# A nanobody against an SgcJ/EcaC family oxidoreductase

The target is an SgcJ/EcaC family oxidoreductase from Phenylobacterium sp.

Target sequence: MTQDIVRAVHAQWAAAFAKSDIEALVALHSTHALFLGSTPALRQGPDGVRAYFKALPPLDRPQAAFSEIVATPLGEDVINLAGIVTFTVGDHPPGRRRLSQVLVREDGVWRIAAHHVSPEN

Starting nanobody, numbered sequentially along the chain: QVQLVESGGRLVQTGGSLRLSCAASGDTSGITDMGWFRQAPGKEREFVAAINLKNGKLYYADSVAGRFTISRDNAKNTVALQMNSLKPEDTAIYYCAAQDSREDFLEYGYWGQGTQVTVSS

Folding the sequences together gives this model.
């Protein structure tokens, strides 16, 4: 149940990222999203998430792989999770990031309400 | 150790043209991509254009496609941005940036100081 929900959200995120589909990525986030990506600025809501991805250069063959995910339900409509996301772009070495997210159910749809990645070290 | 120096920013009228240059110096052997970002007052920095130095592929943000042209001069380690049909919304500080193949894809590890472009009505 919890793991299936998380895997589905992460599969959709990875698919959208691989296609550089910014609107699909934005749609996976809550209207109340708080997003800390690989740049320092805090992004708020769908417009903030969109601004984040639009600020990136076009990515050559981007991929995201989620691993080592630990997810804990905090009620019927909230999932707290942490783990690793690994980004691969073009000829660059894989970039491993520590990941923390909160998923919320909004109108029957699971969305990302909090997203934080940081360098693994 | 790469240093990037921009030049060419100035005041121009709507519909005008401007050419920015970026000269790279130091240990440039590992640089894979060079490009331009911009930041308007009160807005976040956004991608403008880039060139992959290994294969020559050009990338443009949708907002500038068809109006801006990025080019390189291998003999001078210079990347240029030709900006035509300028609009007031193109007003920003324009930054030259570079990526190294051995760094994370989100790391434009080298940045210039920026050059101001102002487009008047």
């Amino acid at each position: 149940m919890t793991q299936d929900i998380v895997r589905a959200v992460h599969a959709q995120w990875a698919a959208a990222f691989a296609k550089s589909d910014i609107e699909a990525l934005v749609a996976l986030h809550s209207t109340h999203a708080l997003f800390l990506g690989s740049t320092p600025a805090l992004r708020q809501g769908p417009d903030g998430v969109r601004a984040y991805f639009k600020a990136l250069p076009p990515l050559d063959r981007p991929q995201a792989a989620f691993s080592e995910i630990v997810a804990t339900p905090l009620g019927e409509d909230v999932i707290n999770l942490a783990g690793i996301v690994t980004f691969t772009v073009g000829d660059h070495p894989p970039g491993r990031r520590r990941l923390s997210q909160v998923l919320v159910r909004e109108d029957g749809v699971w969305r990302i309400a909090a997203h934080h990645v940081s360098p693994e070290n | 150790q790469v240093q990037l120096v921009e030049s060419g920013g100035r005041l121009v009228q709507t519909g005008g043209s401007l050419r920015l240059s970026c000269a790279a110096s130091g240990d440039t052997s590992g640089i894979t991509d060079m490009g331009w970002f911009r930041q308007a007052p009160g807005k976040e920095r956004e991608f403008v254009a880039a060139i992959n130095l290994k294969n020559g592929k050009l990338y443009y943000a949708d907002s500038v496609a068809g109006r801006f042209t990025i080019s390189r001069d291998n003999a001078k380690n210079t990347v240029a941005l030709q900006m035509n049909s300028l609009k007031p919304e193109d007003t920003a500080i324009y930054y030259c940036a570079a990526q190294d193949s051995r760094e994370d894809f989100l790391e434009y590890g080298y940045w210039g100081q920026g050059t101001q472009v102002t487009v008047s009505s």

Every structure and outcome here is computed, and none comes from a binding measurement.

## The CDR loops

Do Thr32Ile in CDR1 and Glu103Leu and Asp104Arg in CDR3 improve predicted affinity over the starting nanobody, whose binding position and contacts are uncertain? No, they lower it. The mutant has no reliable pose either, so contacts cannot tell us why, and we keep the starting design.

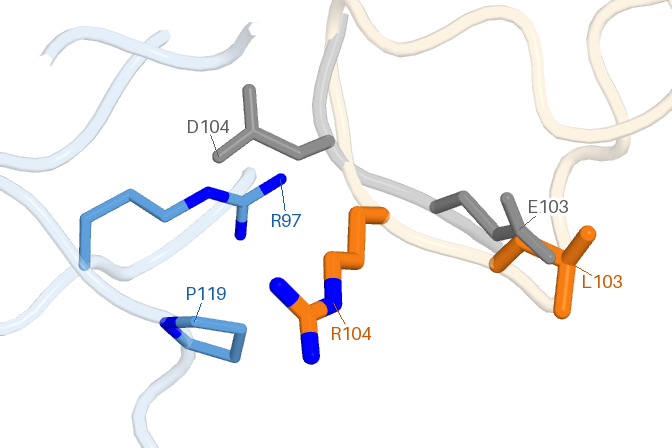
Asp104Arg and Glu103Leu near target Arg97 and Pro119, with the old binder overlaid on the new pose: old side chains gray, new ones orange, target residues blue. In every panel, a dashed line is a polar contact in that particular model; only those that persist from model to model count as bonds in the text.

Would you expect a better or a worse binder from Lys54Arg in CDR2 with Phe105Pro and Leu106Trp in CDR3, again at positions without established contacts? The prediction is a far better one, and it becomes the best design so far. Pro105 rests against target Val89 and His92, and Trp106 nestles among target Phe17, Ser38, Leu56, Leu59 and Phe87. Arg54 finds no lasting partner. The large indole probably anchors the loop in this mostly hydrophobic pocket while proline stiffens it, though the replacements are not tested separately.

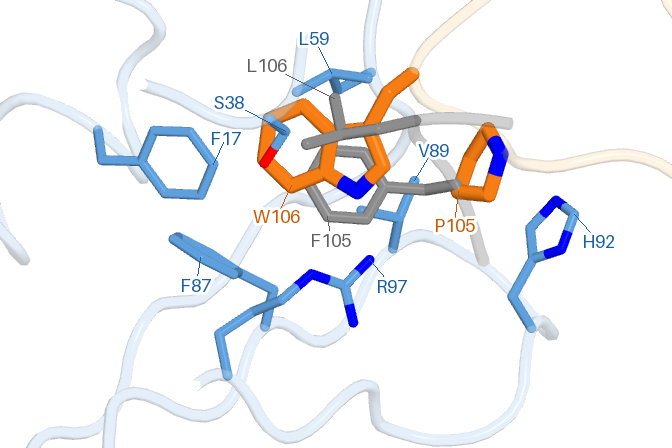
Leu106Trp and Phe105Pro with target Phe17, Ser38, Leu59, Phe87, Val89, His92 and Arg97.

Is there a binding penalty for Ala50Tyr, Glu103Ser and Tyr108His? In CDR2, Ala50 lies against target Pro58; in CDR3, Glu103 grazes target His92 and Tyr108 leans on target Pro57. Yes, a large one is predicted, and the pose becomes uncertain. Tyrosine may be too bulky for the space alanine occupies.

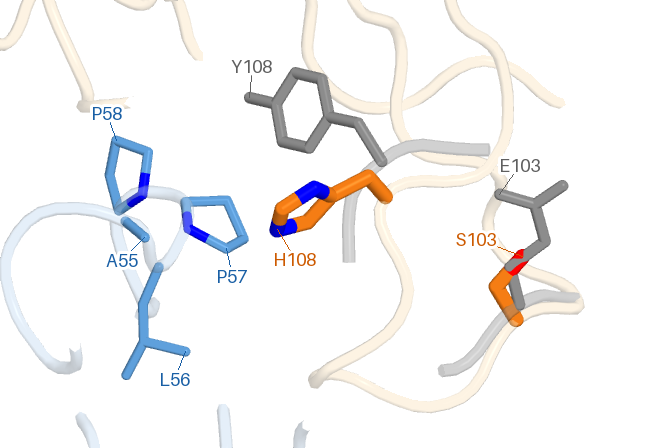
Tyr108His and Glu103Ser with target Ala55, Leu56, Pro57 and Pro58.

## CDR3 and the target's His92 loop

Do Glu103Gln, Asp104Asn and Pro105Phe raise computed affinity above the best design so far? The two acids just brush target His92 and Arg97, respectively, while Pro105 meets Val89 and His92. No, affinity falls. The nanobody shifts, leaving Phe105 against Val89 alone and pulling Tyr108 off target Pro57. New contacts, including a hydrogen bond from binder Asp33 to target His92, apparently fail to compensate.

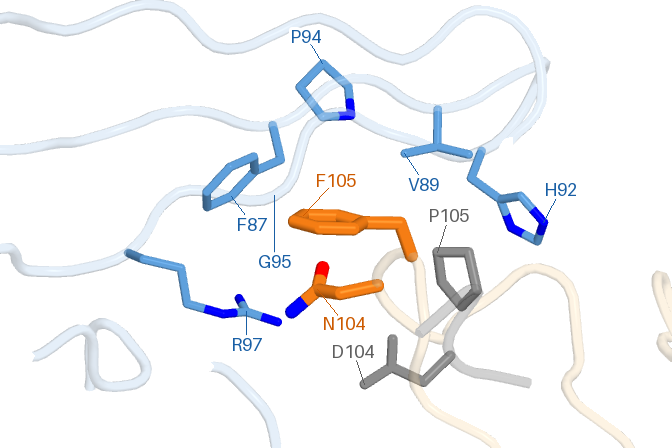
Pro105Phe and Asp104Asn with target Phe87, Val89, His92, Pro94, Gly95 and Arg97.

Do Tyr59Asn, Gln99Leu and Pro105Trp make a better or a worse binder? Tyr59 in CDR2 covers target Pro58, Gln99 in CDR3 has no persistent contact, and Pro105 sits on target Val89 and His92. The mutant is predicted to be much worse, with no dependable pose. Aromatic rings pack well against proline, so losing Tyr59 may hurt, as may losing the loop's own proline.

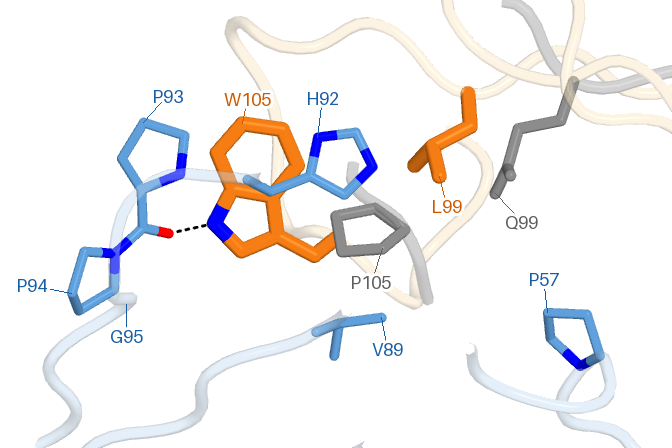
Pro105Trp and Gln99Leu with target Pro57, Val89, His92, Pro93, Pro94 and Gly95.

Is there any cost to Ser101Arg, Glu103Lys and Tyr108Ser, where the first two residues skim target His92 and the tyrosine presses on target Pro57? None; a large gain is predicted, making this the best design so far. Arg101 and Lys103 still only skim His92, and Ser108 hardly reaches Pro57. However, the binder's framework Phe37 now meets target Leu56, and its Gln99 meets Pro57. Perhaps the smaller residue at 108 lets these neighbors settle closer, although the added positive charge could also contribute.

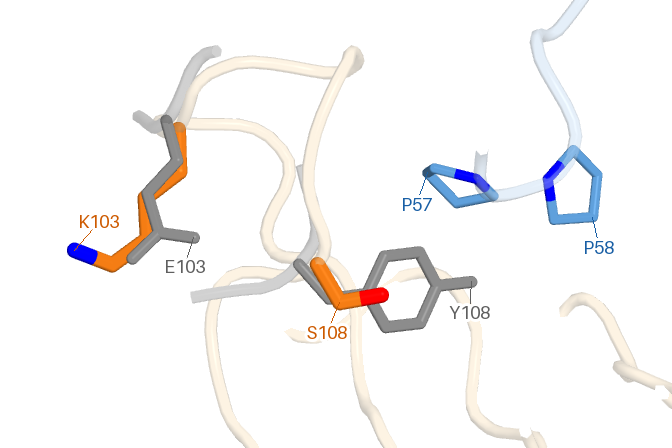
Tyr108Ser and Glu103Lys with target Pro57 and Pro58.

## The hydrophobic pocket and its rim

Does modelled affinity improve with Arg101Glu, Pro105Phe and Trp106Leu? Arg101 is at the edge of target His92, Pro105 contacts Val89 and His92, and Trp106 occupies the pocket by Phe17 and Phe87. No, it drops sharply, and the pose is unresolved. Restoring the original residues at 105 and 106 probably removes the anchor.

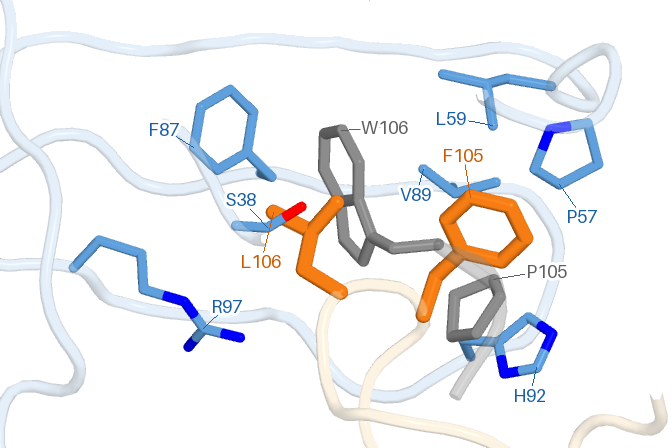
Trp106Leu and Pro105Phe with target Ser38, Pro57, Leu59, Phe87, Val89, His92 and Arg97.

Is the binder better or worse with Arg101Ile, Lys103Arg and Pro105Phe, replacing two residues that graze target His92 and the proline that rests on it? Far worse, the prediction says. Ile101 meets target Asp91 and His92, Arg103 makes a backbone hydrogen bond to His92, and Phe105 extends to Pro57 and Leu59. Binder Asp104 and Glu107 also form salt bridges with target Arg97. But the framework lets go: Phe37 leaves target Leu56, Glu46 leaves target Lys54, and Phe47 loses its backbone hydrogen bond to that lysine. Those contacts seem to matter more than the new ones.

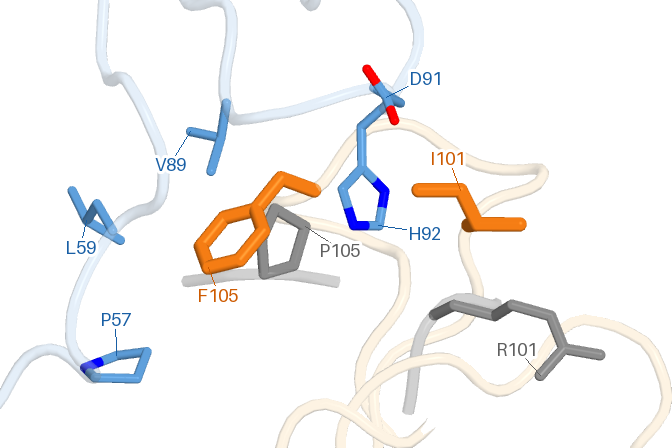
Pro105Phe and Arg101Ile with target Pro57, Leu59, Val89, Asp91 and His92.

Do we pay a penalty for Tyr59Val, Gln99Asn and Trp106Gln, whose original side chains contact target Pro58, Pro57 and the pocket, respectively? Yes, a heavy predicted penalty, with no convincing pose. All three side chains shrink, and polar glutamine is probably a poor partner for the pocket's phenylalanines and leucines.

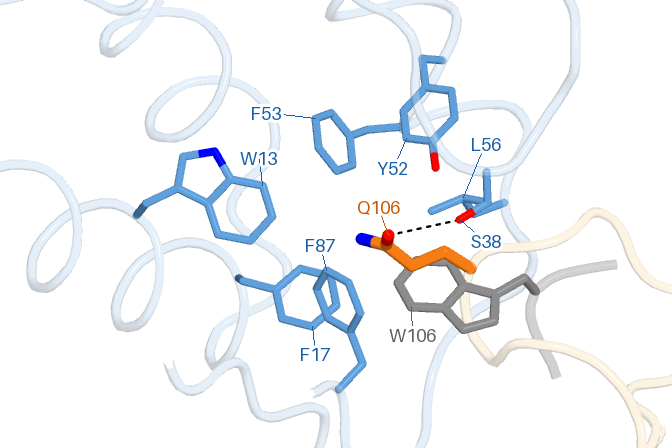
Trp106Gln with target Trp13, Phe17, Ser38, Tyr52, Phe53, Leu56 and Phe87.

Can Pro105Phe, Trp106Tyr and Glu107Lys beat the best design so far in predicted affinity? Pro105 and Trp106 hold the rim and pocket, while Glu107 lightly touches target Thr39 and Pro57. No, the mutant falls far short. The pose moves, and Tyr106 retains only target Ser38 and Phe87, suggesting that it cannot fill the pocket as tryptophan does. Lys107 comes near the like-charged target Arg97. Although Phe105 spreads along the rim and Asp104 pairs with Arg97, the same framework contacts disappear.

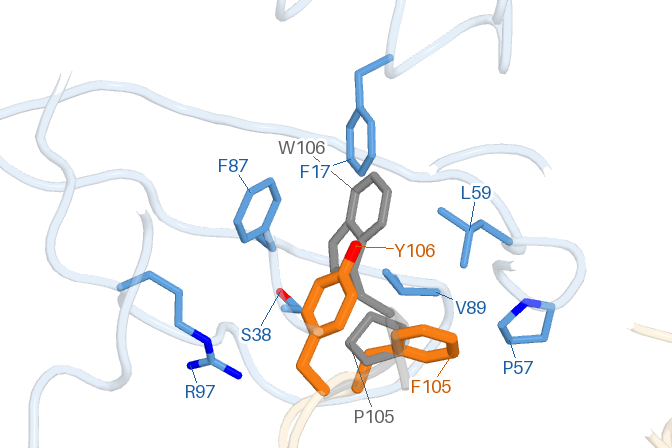
Trp106Tyr and Pro105Phe with target Phe17, Ser38, Pro57, Leu59, Phe87, Val89 and Arg97, the old binder overlaid on the new pose.

Should Lys103Arg, Pro105Arg and Trp106Gln give a better or a worse binder? Lys103 grazes target His92, Pro105 lies on Val89 and His92, and Trp106 sits in the pocket. A much worse one is predicted, and its placement is uncertain. Charged and polar side chains likely suit this largely nonpolar patch badly.

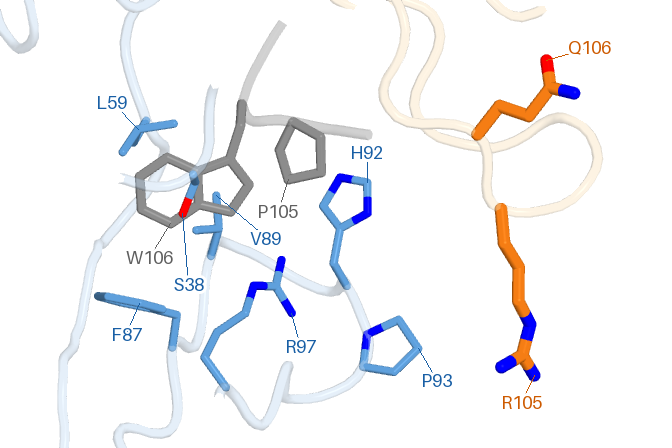
Trp106Gln and Pro105Arg, overlaid on the earlier design's pose, with target Ser38, Leu59, Phe87, Val89, His92 and Arg97.

## Around the target's Pro57 and Pro58

Is there a price for Tyr59Ser, Glu107Leu and Ser108Leu? Tyr59 rests on target Pro58, while the other two just reach Pro57, with Glu107 also brushing Thr39. Yes, the computed price is steep, and no clear pose remains. The missing ring at 59 is again a suspect, though the leucines may also crowd the interface.

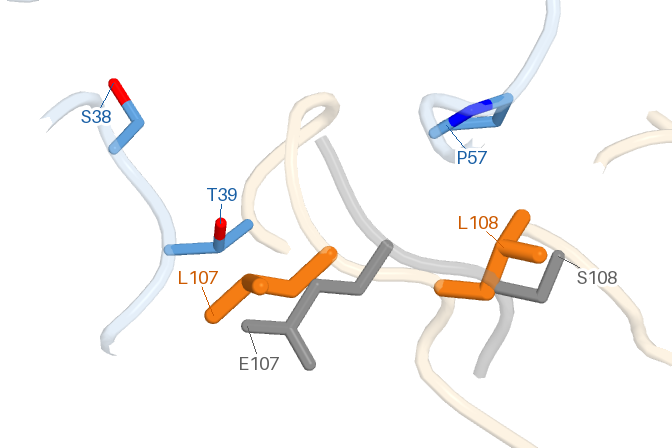
Glu107Leu and Ser108Leu with target Ser38, Thr39 and Pro57.

Do Gly30Asn in CDR1 and Glu107Lys and Gly109Pro in CDR3 increase expected affinity? Neither glycine has a stable target contact, and Glu107 brushes target Thr39 and Pro57. Yes, they do, and this mutant becomes the best design so far. Asn30 and Pro109 also lack stable contacts, and Lys107 only grazes Pro57, so contacts do not explain the gain. Replacing flexible glycines may steady the loops. Since Lys107 also appears in an earlier, poorer mutant, its own effect remains unclear.

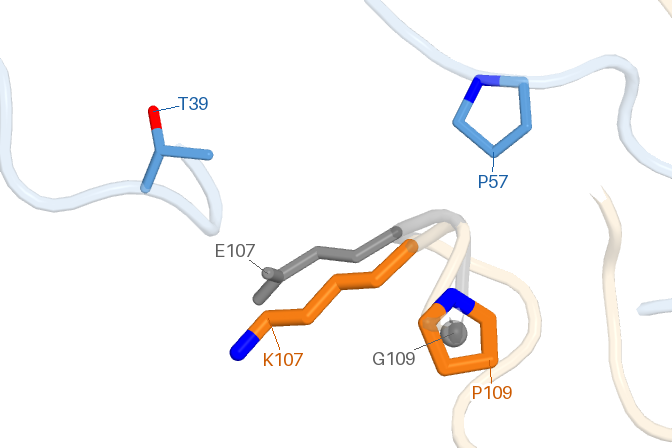
Glu107Lys and Gly109Pro with target Thr39 and Pro57.

Do Gln99Val, Pro105Glu and Trp106Tyr leave us with a better or a worse binder? The outgoing residues contact target Pro57, the Val89 and His92 rim, and the pocket, respectively. The modelled binder is far worse and has no trustworthy pose. A charge beside Val89 and a smaller ring in the pocket could both loosen CDR3.

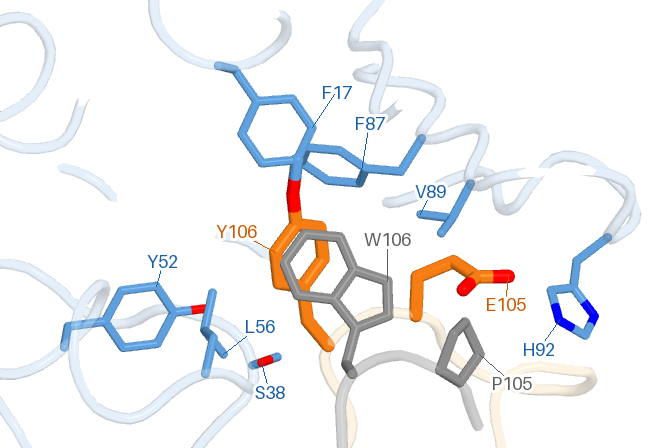
Trp106Tyr and Pro105Glu with target Phe17, Ser38, Tyr52, Leu56, Phe87, Val89 and His92.

Does binding suffer from Tyr59Arg, Lys103Pro and Pro105Lys? Tyr59 covers target Pro58, Lys103 skims His92, and Pro105 meets Val89 and His92. Yes, severely in the prediction, which cannot place the mutant with confidence. Two packing rings give way to flexible, charged chains, and moving the proline may reshape the loop.

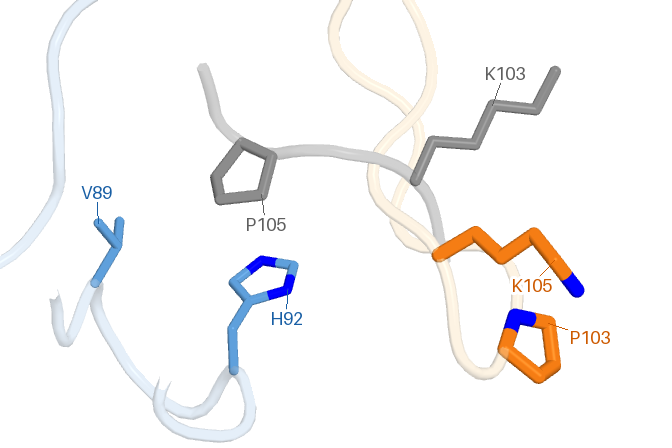
Pro105Lys and Lys103Pro, overlaid on the earlier design's pose, with target Val89 and His92.

Do Gln99Asp, Arg101Thr and Ser108Thr improve on the predicted affinity of the best design so far? Gln99 lies against target Pro57, Arg101 grazes His92, and Ser108 grazes Pro57. No, it is much poorer. Asp99 trades Pro57 for a faint touch on His92, while Thr108 still grazes Pro57. Thr101 and Lys103 make backbone hydrogen bonds to His92, and binder Arg54 and Asp104 form salt bridges with target Asp91 and Arg97. Once more, however, the framework releases target Lys54 and Leu56, which probably outweighs these additions.

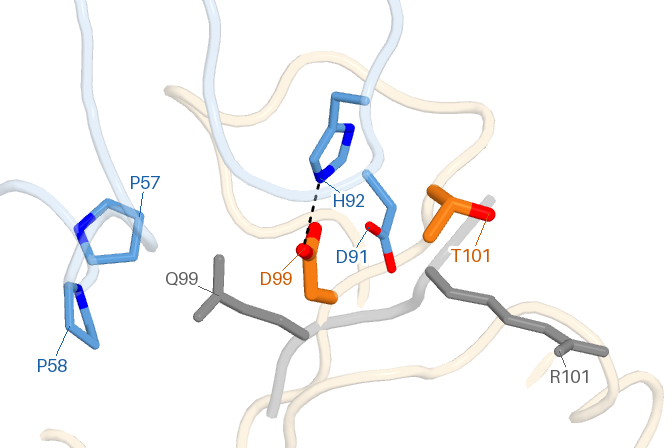
Arg101Thr and Gln99Asp with target Pro57, Pro58, Asp91 and His92.

## The whole interface

The best design overall carries Gly30Asn, Lys54Arg, Ser101Arg, Glu103Lys, Phe105Pro, Leu106Trp, Glu107Lys, Tyr108Ser and Gly109Pro. It has a confidently modelled interface and is predicted to bind far better than the start.

Final sequence: QVQLVESGGRLVQTGGSLRLSCAASGDTSNITDMGWFRQAPGKEREFVAAINLRNGKLYYADSVAGRFTISRDNAKNTVALQMNSLKPEDTAIYYCAAQDRRKDPWKSPYWGQGTQVTVSS

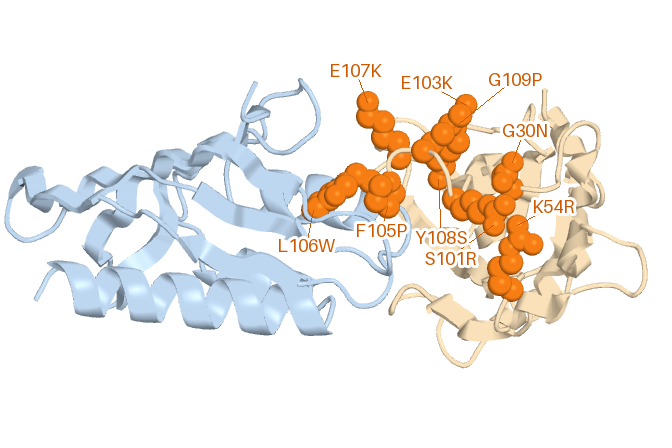
The final complex, with the target pale blue, the binder pale orange and side chains that differ from the start as orange spheres.

What does this target want from a binder? The predictions favor a large aromatic side chain, tryptophan, at binder position 106, filling the pocket of target Phe17, Leu56, Leu59 and Phe87. Beside it they favor a compact, rigid proline at 105, against target Val89 and His92. Every mutant that replaces either fares worse, though always with other replacements present.

They also favor close packing along the target's Leu56 to Pro58 stretch, supplied by binder Phe37, Phe47, small Ala50, aromatic Tyr59 and Gln99, with a small serine nearby at 108. Binder Glu46 and the Phe47 backbone hold target Lys54, while salt bridges join binder Glu44 to target Arg43 and binder Lys57 to target Asp60.

The predictions argue against smaller or polar residues at 106, bulky or charged ones at 105, and giving up the ring at 59. They also discourage gaining polar contacts around target His92 and Arg97 at the expense of the framework's hold on target Lys54 and Leu56.